Client: The target is an Immunity protein 35 domain-containing protein from Actinoallomurus: MHSMTREAATRIAKLFIERTFPADQYPRIVIIDSATIESPCGWMFVYTTEKALETRDSNYGLIGAGPVLVRREDGRIVEFSSKYTPQAALQAYEQDPARFPSNG

The starting antibody Fv is: VH: QVQLVQSGAEVKKPGASVKVSCKGSGYNFRGSVLHWVRQAPGQRLEWIGEIIVYRGETKYNQKFKGRVTLTVDISASTAYMELSSLRSEDTAVYYCARFKSYDNGPYVIAIWGQGTLVTVSS VL: DVVMTQSPLSLPVTPGEPASISCRSSQSLLDSNGYNNLNWYLQKPGQSPQLLIYGVSNRESGVPDRFSGSGSGTDFTLKISRVEAEDVGVYYCMQDTEDTDTFGQGTKVEIK

Backbone model:
Amino acid sequence: MHSMTREAATRIAKLFIERTFPADQYPRIVIIDSATIESPCGWMFVYTTEKALETRDSNYGLIGAGPVLVRREDGRIVEFSSKYTPQAALQAYEQDPARFPSNG
Amino acid sequence: QVQLVQSGAEVKKPGASVKVSCKGSGYNFRGSVLHWVRQAPGQRLEWIGEIIVYRGETKYNQKFKGRVTLTVDISASTAYMELSSLRSEDTAVYYCARFKSYDNGPYVIAIWGQGTLVTVSS
Amino acid sequence: DVVMTQSPLSLPVTPGEPASISCRSSQSLLDSNGYNNLNWYLQKPGQSPQLLIYGVSNRESGVPDRFSGSGSGTDFTLKISRVEAEDVGVYYCMQDTEDTDTFGQGTKVEIK
């Protein structure tokens, strides 16, 4: 069985971001690499606007968009409510994956 | 520099509608979540609803029974709250407010507009 | 809906003395992230509400250290170690759980 790599998961997350936040309607959105969490179930990604990162001012951030998990087993995206931290989202998913259906 | 500026005071008769505007500046309007909260004279703050701007997704306090509609005009960086079938008990100051993110927790309502007095009288 | 109950509703204080405000929720505010989603706001006369404390005990930027919050689950407290004249106004606790936001009745703090 081929294991998904972090690089492949990152490409999947970038495609999700591009579809959800089209570049002609949004400022540039980037993944926060230092906030990415790897686990046996996949990779949890956090993303925001480049301006928020450059200015370190969360007022330019992307609020209302929660973290996303790329599942290791099939590369599918699981979106989380913006009320989850990435750590809490991952913990909740690991405890009960059935609560969090993937985009299919 | 982050500001939420609301439209001016309104006087309405029972049964009418009111539409309050809230113009944002100094932040990423499209990537924000706006809340509406009201305060009748001498009463507690009361949450009306929220709108996730980029999705147009709304959530409402059930108390208003479909009388409230939240919308946005992204090109104008402006949110709107419309309240219909006004009653005298709808007399209140109406606030728009926005989430701010914090490292150690979820988002918190932290930035408030100046308020808009809506008076409903016969 | 979660009911938020504050006590006292009116709190006359002498400047320089401590003040304490209680807030109780009808159910636990502990969310799936492990956070107690309890915030405190001050509404000074003629002003919009302003955030003082978020997540039970974290002071917002610019809030003096004489303000502190504590509690967990259903019972929460805001303390002012030494009340100053500028602290007058109505204090609200507010819960922000998954479905709706609700505020307590407010506690009016005034100088006696």

Consultant: Every structure and binding outcome discussed here is computed rather than measured.

Client: Numbering sequentially along each chain, the first variant takes VL serine 32 to leucine. Is binding tighter, looser or the same?

Consultant: The starting design has no reliable pose, so the contacts of this CDR-L1 serine are unknown. Predicted binding is about the same. Leucine rests against target Gln91, apparently to little benefit, and the starting sequence remains the working design.

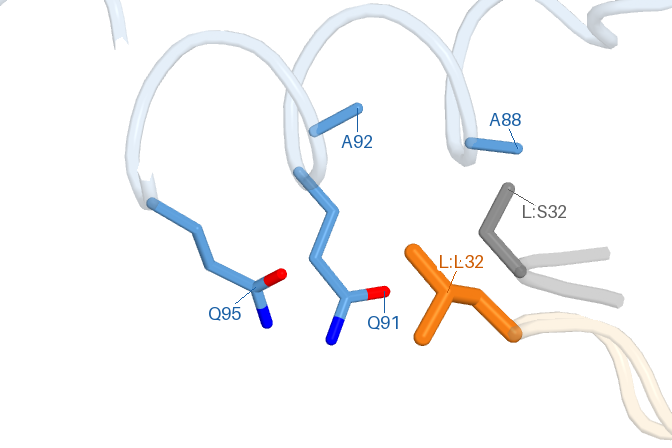
VL serine 32 to leucine, with the old binder laid onto the new pose, showing the old side chain in gray, the new in orange, and target Ala88, Gln91, Ala92 and Gln95 in blue. Only one of the repeated predictions is pictured each time, with dashes for its possible hydrogen bonds; the discussion ignores those that don't recur across predictions.

Client: Suppose we change VH phenylalanine 99 to tyrosine, in CDR-H3. Is this a poorer binder?

Consultant: The phenylalanine's contacts are likewise unknown, but the prediction is for a better binder. Tyr99 lies against target Ile63 and hydrogen bonds to target Lys83. The added hydroxyl may help the ring settle between nonpolar and charged neighbours. This becomes the working design.

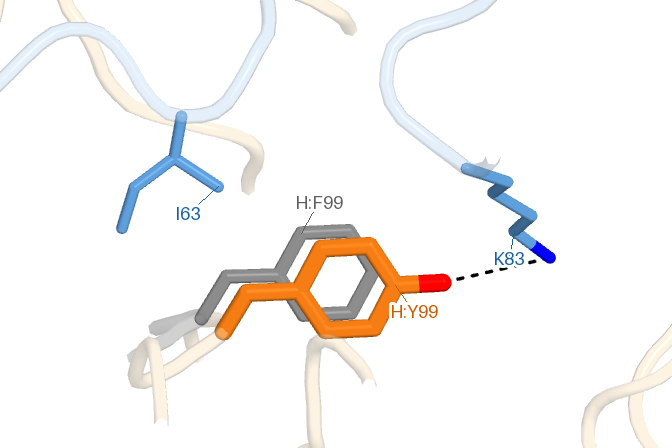
VH phenylalanine 99 to tyrosine, with target Ile63 and Lys83.

Client: Is VL asparagine 33 to histidine a favourable change?

Consultant: This CDR-L1 asparagine hydrogen bonds to the target backbone at Lys83 and Thr85 and to the Thr85 side chain, while touching Tyr84, Thr85 and Ala88. The change is predicted to be unfavourable, with no dependable pose. A larger ring probably cannot reproduce the amide's hydrogen bonds, so asparagine stays.

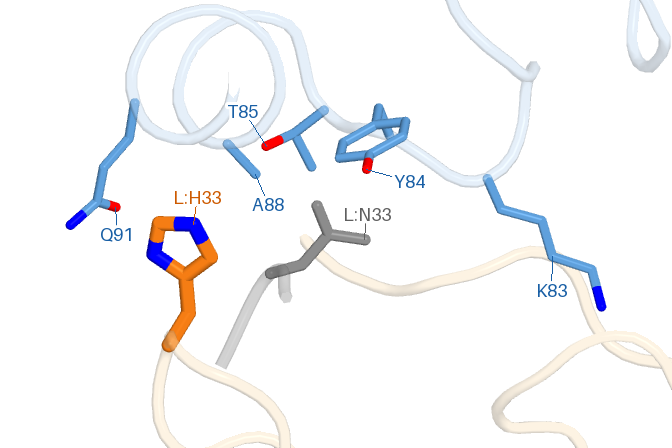
VL asparagine 33 to histidine, laid onto the earlier pose beside target Lys83, Tyr84, Thr85 and Ala88.

Client: After VL aspartate 96 to serine, how well does the antibody bind?

Consultant: The aspartate, in CDR-L3, forms a salt bridge with target Lys83. Binding is expected to be about as good as before. Serine hardly reaches that lysine, and VH Tyr99 also loses its hydrogen bond to it, suggesting that neither interaction is essential. The working design keeps aspartate.

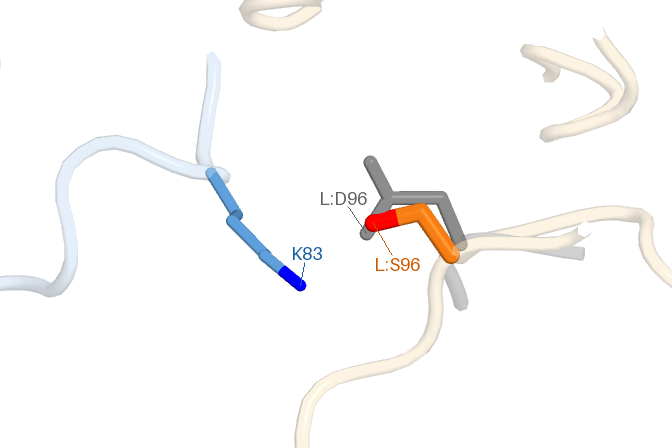
VL aspartate 96 to serine, with target Lys83.

Client: What is your verdict on VH glycine 31 to tyrosine together with VH serine 32 to tryptophan?

Consultant: Both sit in CDR-H1. Gly31 shares a backbone hydrogen bond with target Ile63, which Ser32 only grazes. The verdict is strongly unfavourable: predicted binding falls sharply, and no reliable pose emerges. Two large rings may block the close approach of the backbones, though neither can be blamed alone. Both are dropped.

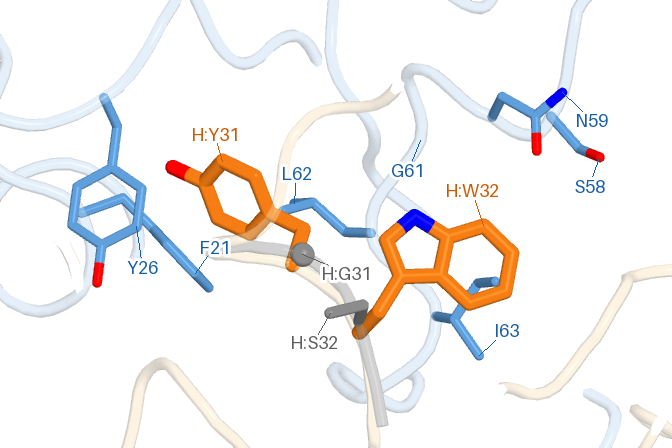
VH glycine 31 to tyrosine and serine 32 to tryptophan, laid onto the earlier pose near target Phe21, Tyr26, Asn59 and Ile63.

Client: Does VH glycine 31 to lysine, paired with VH tyrosine 99 to glutamate, reduce the hold on the target?

Consultant: Gly31 has its backbone bond to target Ile63, and Tyr99 contacts target Ile63 and Lys83. Yes, the modelled hold is greatly reduced, and the pose is uncertain. Lysine may crowd the backbone contact, while glutamate puts charge where a ring meets a nonpolar side chain. Their effects cannot be separated, and neither is kept.

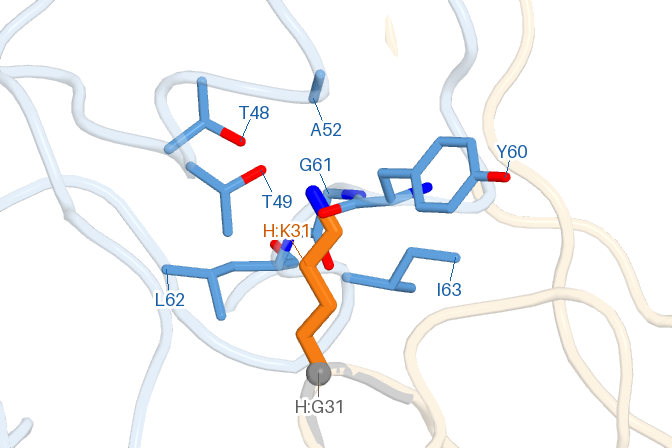
VH glycine 31 to lysine, laid onto the earlier pose near target Thr49, Tyr60, Gly61, Leu62 and Ile63.

Client: Give a verdict on VH valine 33 to tyrosine: tighter, looser or the same?

Consultant: This CDR-H1 valine sits against target Ile63. Binding is predicted to be far looser, without a trustworthy pose. There is probably too little room for a tyrosine ring, so valine stays.

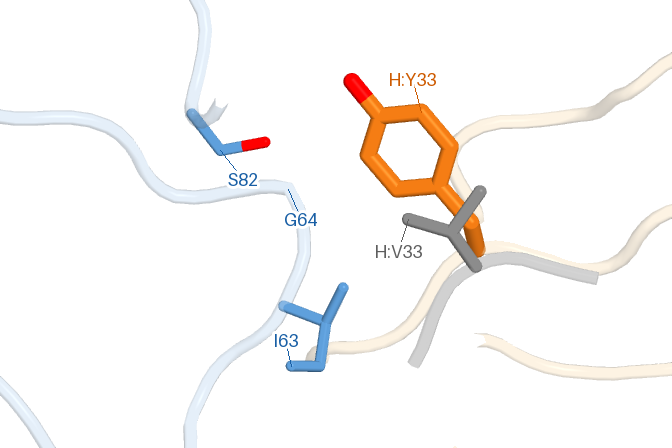
VH valine 33 to tyrosine, with target Ile63, Gly64 and Ser82.

Client: Suppose we take VH tyrosine 107 to lysine. Does the antibody become a poorer binder?

Consultant: The tyrosine, in CDR-H3, leans on target Ile63 and Ser82. No, it is predicted to become a far better one. Lysine keeps the Ile63 contact, and VH Gly31 gains a backbone hydrogen bond with target Gly64, although VH Val33 loses touch with Ile63. A slim, flexible chain may supply nonpolar contact while letting the backbones meet more closely. Lys107 joins Tyr99 in the working design.

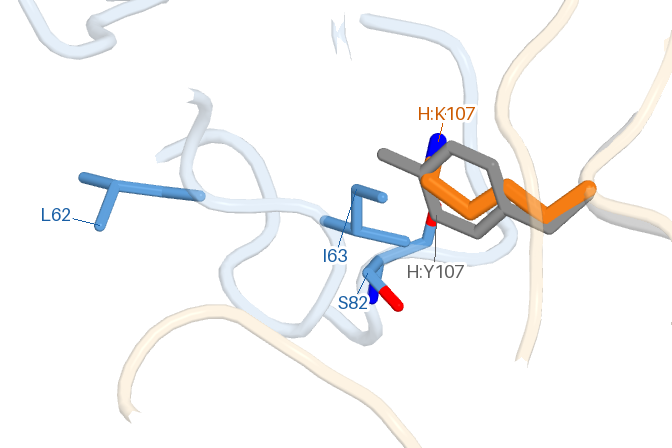
VH tyrosine 107 to lysine, with target Leu62, Ile63 and Ser82.

Client: Could you say whether VH tyrosine 99 to aspartate is favourable?

Consultant: The ring now rests against target Ile63 and Lys83. The computed effect is very unfavourable. Aspartate scarcely reaches Ile63, VH Tyr54 loses contact with target Gly64, and VH Lys59 comes near the like charge of target Lys83. A short acid apparently cannot replace the ring's packing, even with a lysine nearby. Tyrosine stays.

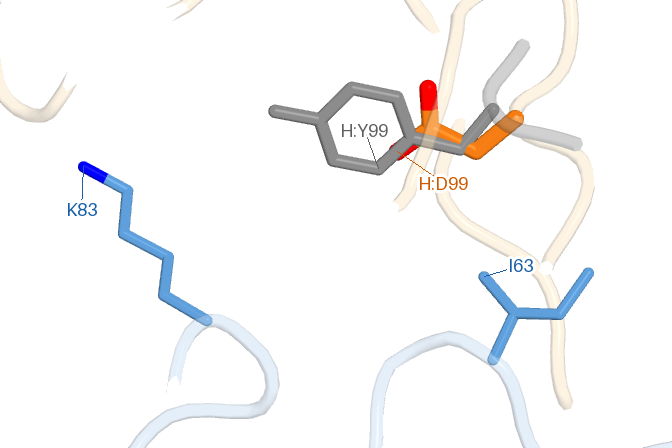
VH tyrosine 99 to aspartate, with target Ile63 and Lys83.

Client: How well does it bind after VH isoleucine 52 to asparagine?

Consultant: This CDR-H2 isoleucine lies against target Gly64. The variant is expected to bind less well. Asparagine still touches Gly64 and adds a hydrogen bond to its backbone, but that may not repay the cost of taking an amide out of water. Isoleucine is retained.

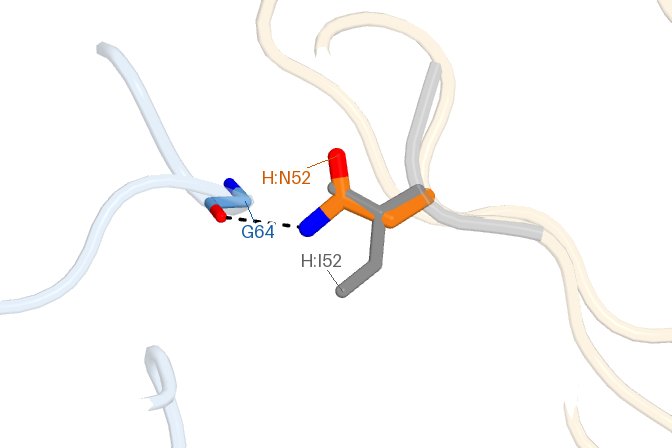
VH isoleucine 52 to asparagine, with target Gly64.

Client: What verdict would you give VH lysine 107 to phenylalanine?

Consultant: The lysine lies along target Ile63. The verdict is unfavourable, with a large drop in predicted binding. Phenylalanine touches target Ile63 and Ser82, VH Val33 regains Ile63, and the backbone bond between VH Gly31 and target Gly64 disappears. This mirrors the tyrosine arrangement, suggesting that the aromatic ring itself is the obstacle. Lysine stays.

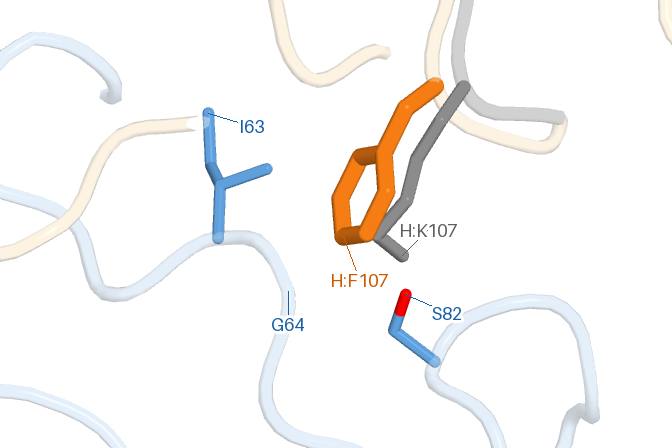
VH lysine 107 to phenylalanine, with target Ile63, Gly64 and Ser82.

Client: Do VH glycine 26 to leucine and VH serine 101 to threonine together weaken the hold?

Consultant: Gly26 in CDR-H1 just brushes target Asn59, and Ser101 in CDR-H3 bonds through its backbone to target Ser58. Yes, the predicted hold is weaker. Leu26 finds no lasting contact, while Thr101 hydrogen bonds to target Ser58 and Asn59 and touches Ile63.

Meanwhile, VH Tyr27 shifts from target Asn59 to Pro27, Lys51 and Tyr60, and VH Asn28 loses its backbone bond with target Asn59 and its contact with Tyr60. That rearrangement may outweigh the gains, though either substitution could cause it. Neither is kept.

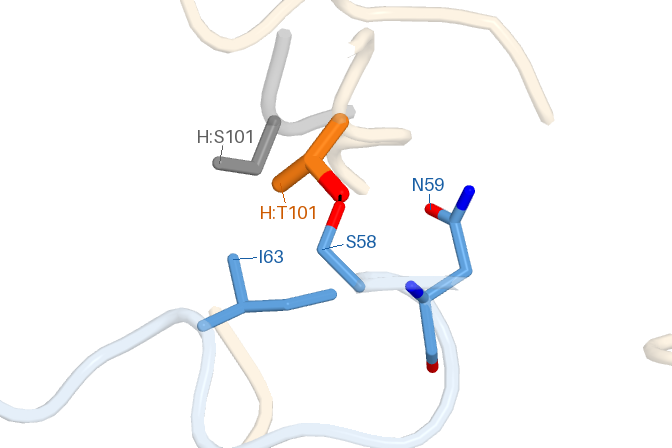
VH serine 101 to threonine, with target Ser58, Asn59 and Ile63.

Client: Is binding tighter, looser or the same with VH arginine 30 to serine?

Consultant: This CDR-H1 arginine hydrogen bonds to target Gln25 and touches both it and Tyr26. Modelled binding is about the same. Serine keeps only the Tyr26 contact, so the Gln25 interactions seem dispensable. The working design retains arginine.

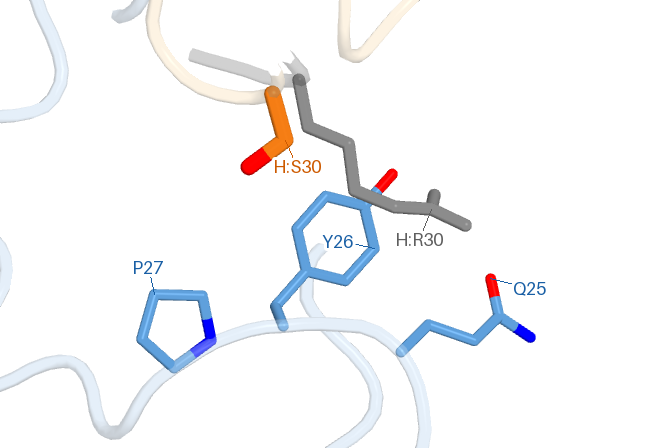
VH arginine 30 to serine, with target Gln25, Tyr26 and Pro27.

Client: Suppose we combine VH asparagine 28 to leucine with VH tyrosine 102 to histidine. Is the binder poorer?

Consultant: Asn28 in CDR-H1 pairs its backbone with that of target Asn59, touches Tyr60 and hydrogen bonds to the Gly61 backbone. VH Tyr102, in CDR-H3, has no consistent target contact. No, the binder is predicted to be better.

Leu28 preserves the backbone pairing and nestles against target Pro27 and Tyr60, while VH Lys107 gains a hydrogen bond to the backbone of target Ile63. VH His102 also lacks a stable contact. Nonpolar packing by leucine is a plausible explanation, but histidine could contribute indirectly. Both enter the working design.

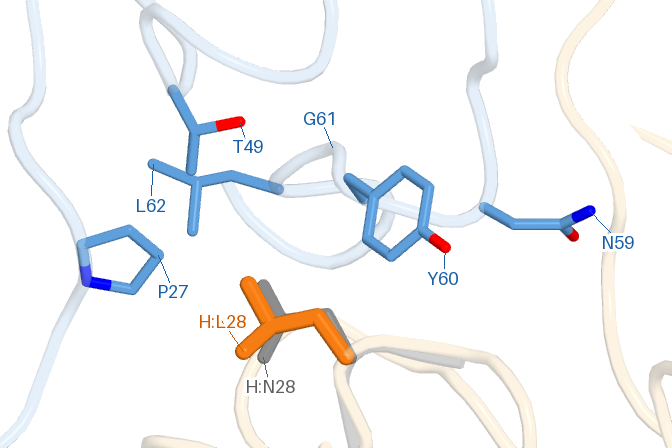
VH asparagine 28 to leucine, with target Pro27, Asn59, Tyr60 and Gly61.

Client: Is VH valine 33 to methionine, together with VH serine 101 to histidine, favourable?

Consultant: In the working design, Val33 again touches target Ile63, and the Ser101 backbone bonds to target Ser58. The pair is predicted to be unfavourable. His101 keeps that bond, but Met33 contacts target Gly64 instead of Ile63. VH Tyr54 loses Gly64, and VH Lys107 loses its bond to the Ile63 backbone. The longer methionine may displace its neighbours, although histidine could share the blame. Neither is carried forward.

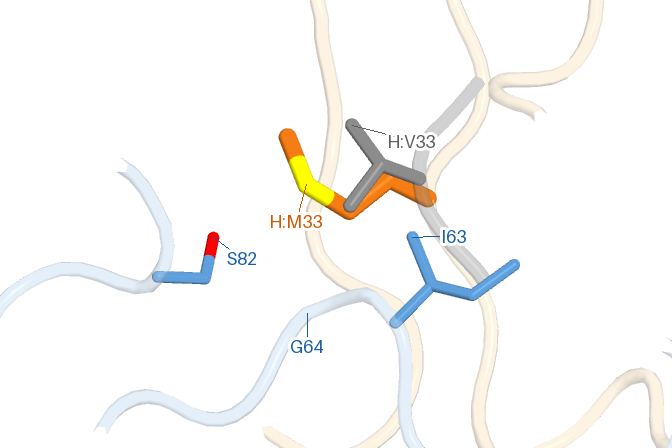
VH valine 33 to methionine, with target Ile63, Gly64 and Ser82.

Client: Which design is best overall?

Consultant: It carries VH asparagine 28 to leucine, phenylalanine 99 to tyrosine, tyrosine 102 to histidine and tyrosine 107 to lysine, with VL unchanged. It has a confidently modelled interface and is predicted to bind far better than the starting design.

Its sequence is: VH: QVQLVQSGAEVKKPGASVKVSCKGSGYLFRGSVLHWVRQAPGQRLEWIGEIIVYRGETKYNQKFKGRVTLTVDISASTAYMELSSLRSEDTAVYYCARYKSHDNGPKVIAIWGQGTLVTVSS VL: DVVMTQSPLSLPVTPGEPASISCRSSQSLLDSNGYNNLNWYLQKPGQSPQLLIYGVSNRESGVPDRFSGSGSGTDFTLKISRVEAEDVGVYYCMQDTEDTDTFGQGTKVEIK

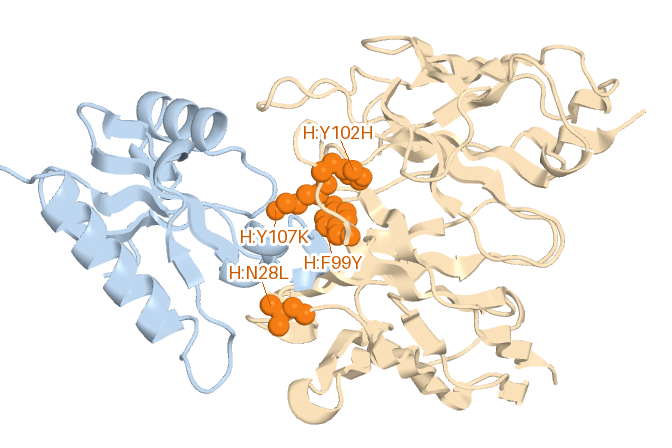
The whole final complex, with the target pale blue, the binder pale orange and side chains that differ from the start as orange spheres.

Client: What does this target want from a binder?

Consultant: The predictions favour a close fit around target Ile63 and Gly64. That means glycine at VH 31 for backbone hydrogen bonds, compact valine at VH 33, nonpolar isoleucine at VH 52, tyrosine at VH 99 and flexible lysine at VH 107. VH Tyr54 extends this patch to target Thr20, Phe21 and Ala65, and VH Arg55 forms a salt bridge with target Glu79, though no variant tests either.

Beyond that patch, they favour backbone pairing between VH 28 and target Asn59, with leucine a plausible fit against target Pro27 and Tyr60, and a small amide at VL 33 to bond with target Lys83 and Thr85. The charged side chains at VH 30 and VL 96 appear to matter less.

They argue against aromatic rings at VH 107, acids at VH 99, asparagine at VH 52, histidine at VL 33 and added bulk across VH 31 to 33. They also caution against trading existing backbone hydrogen bonds for extra side-chain contacts.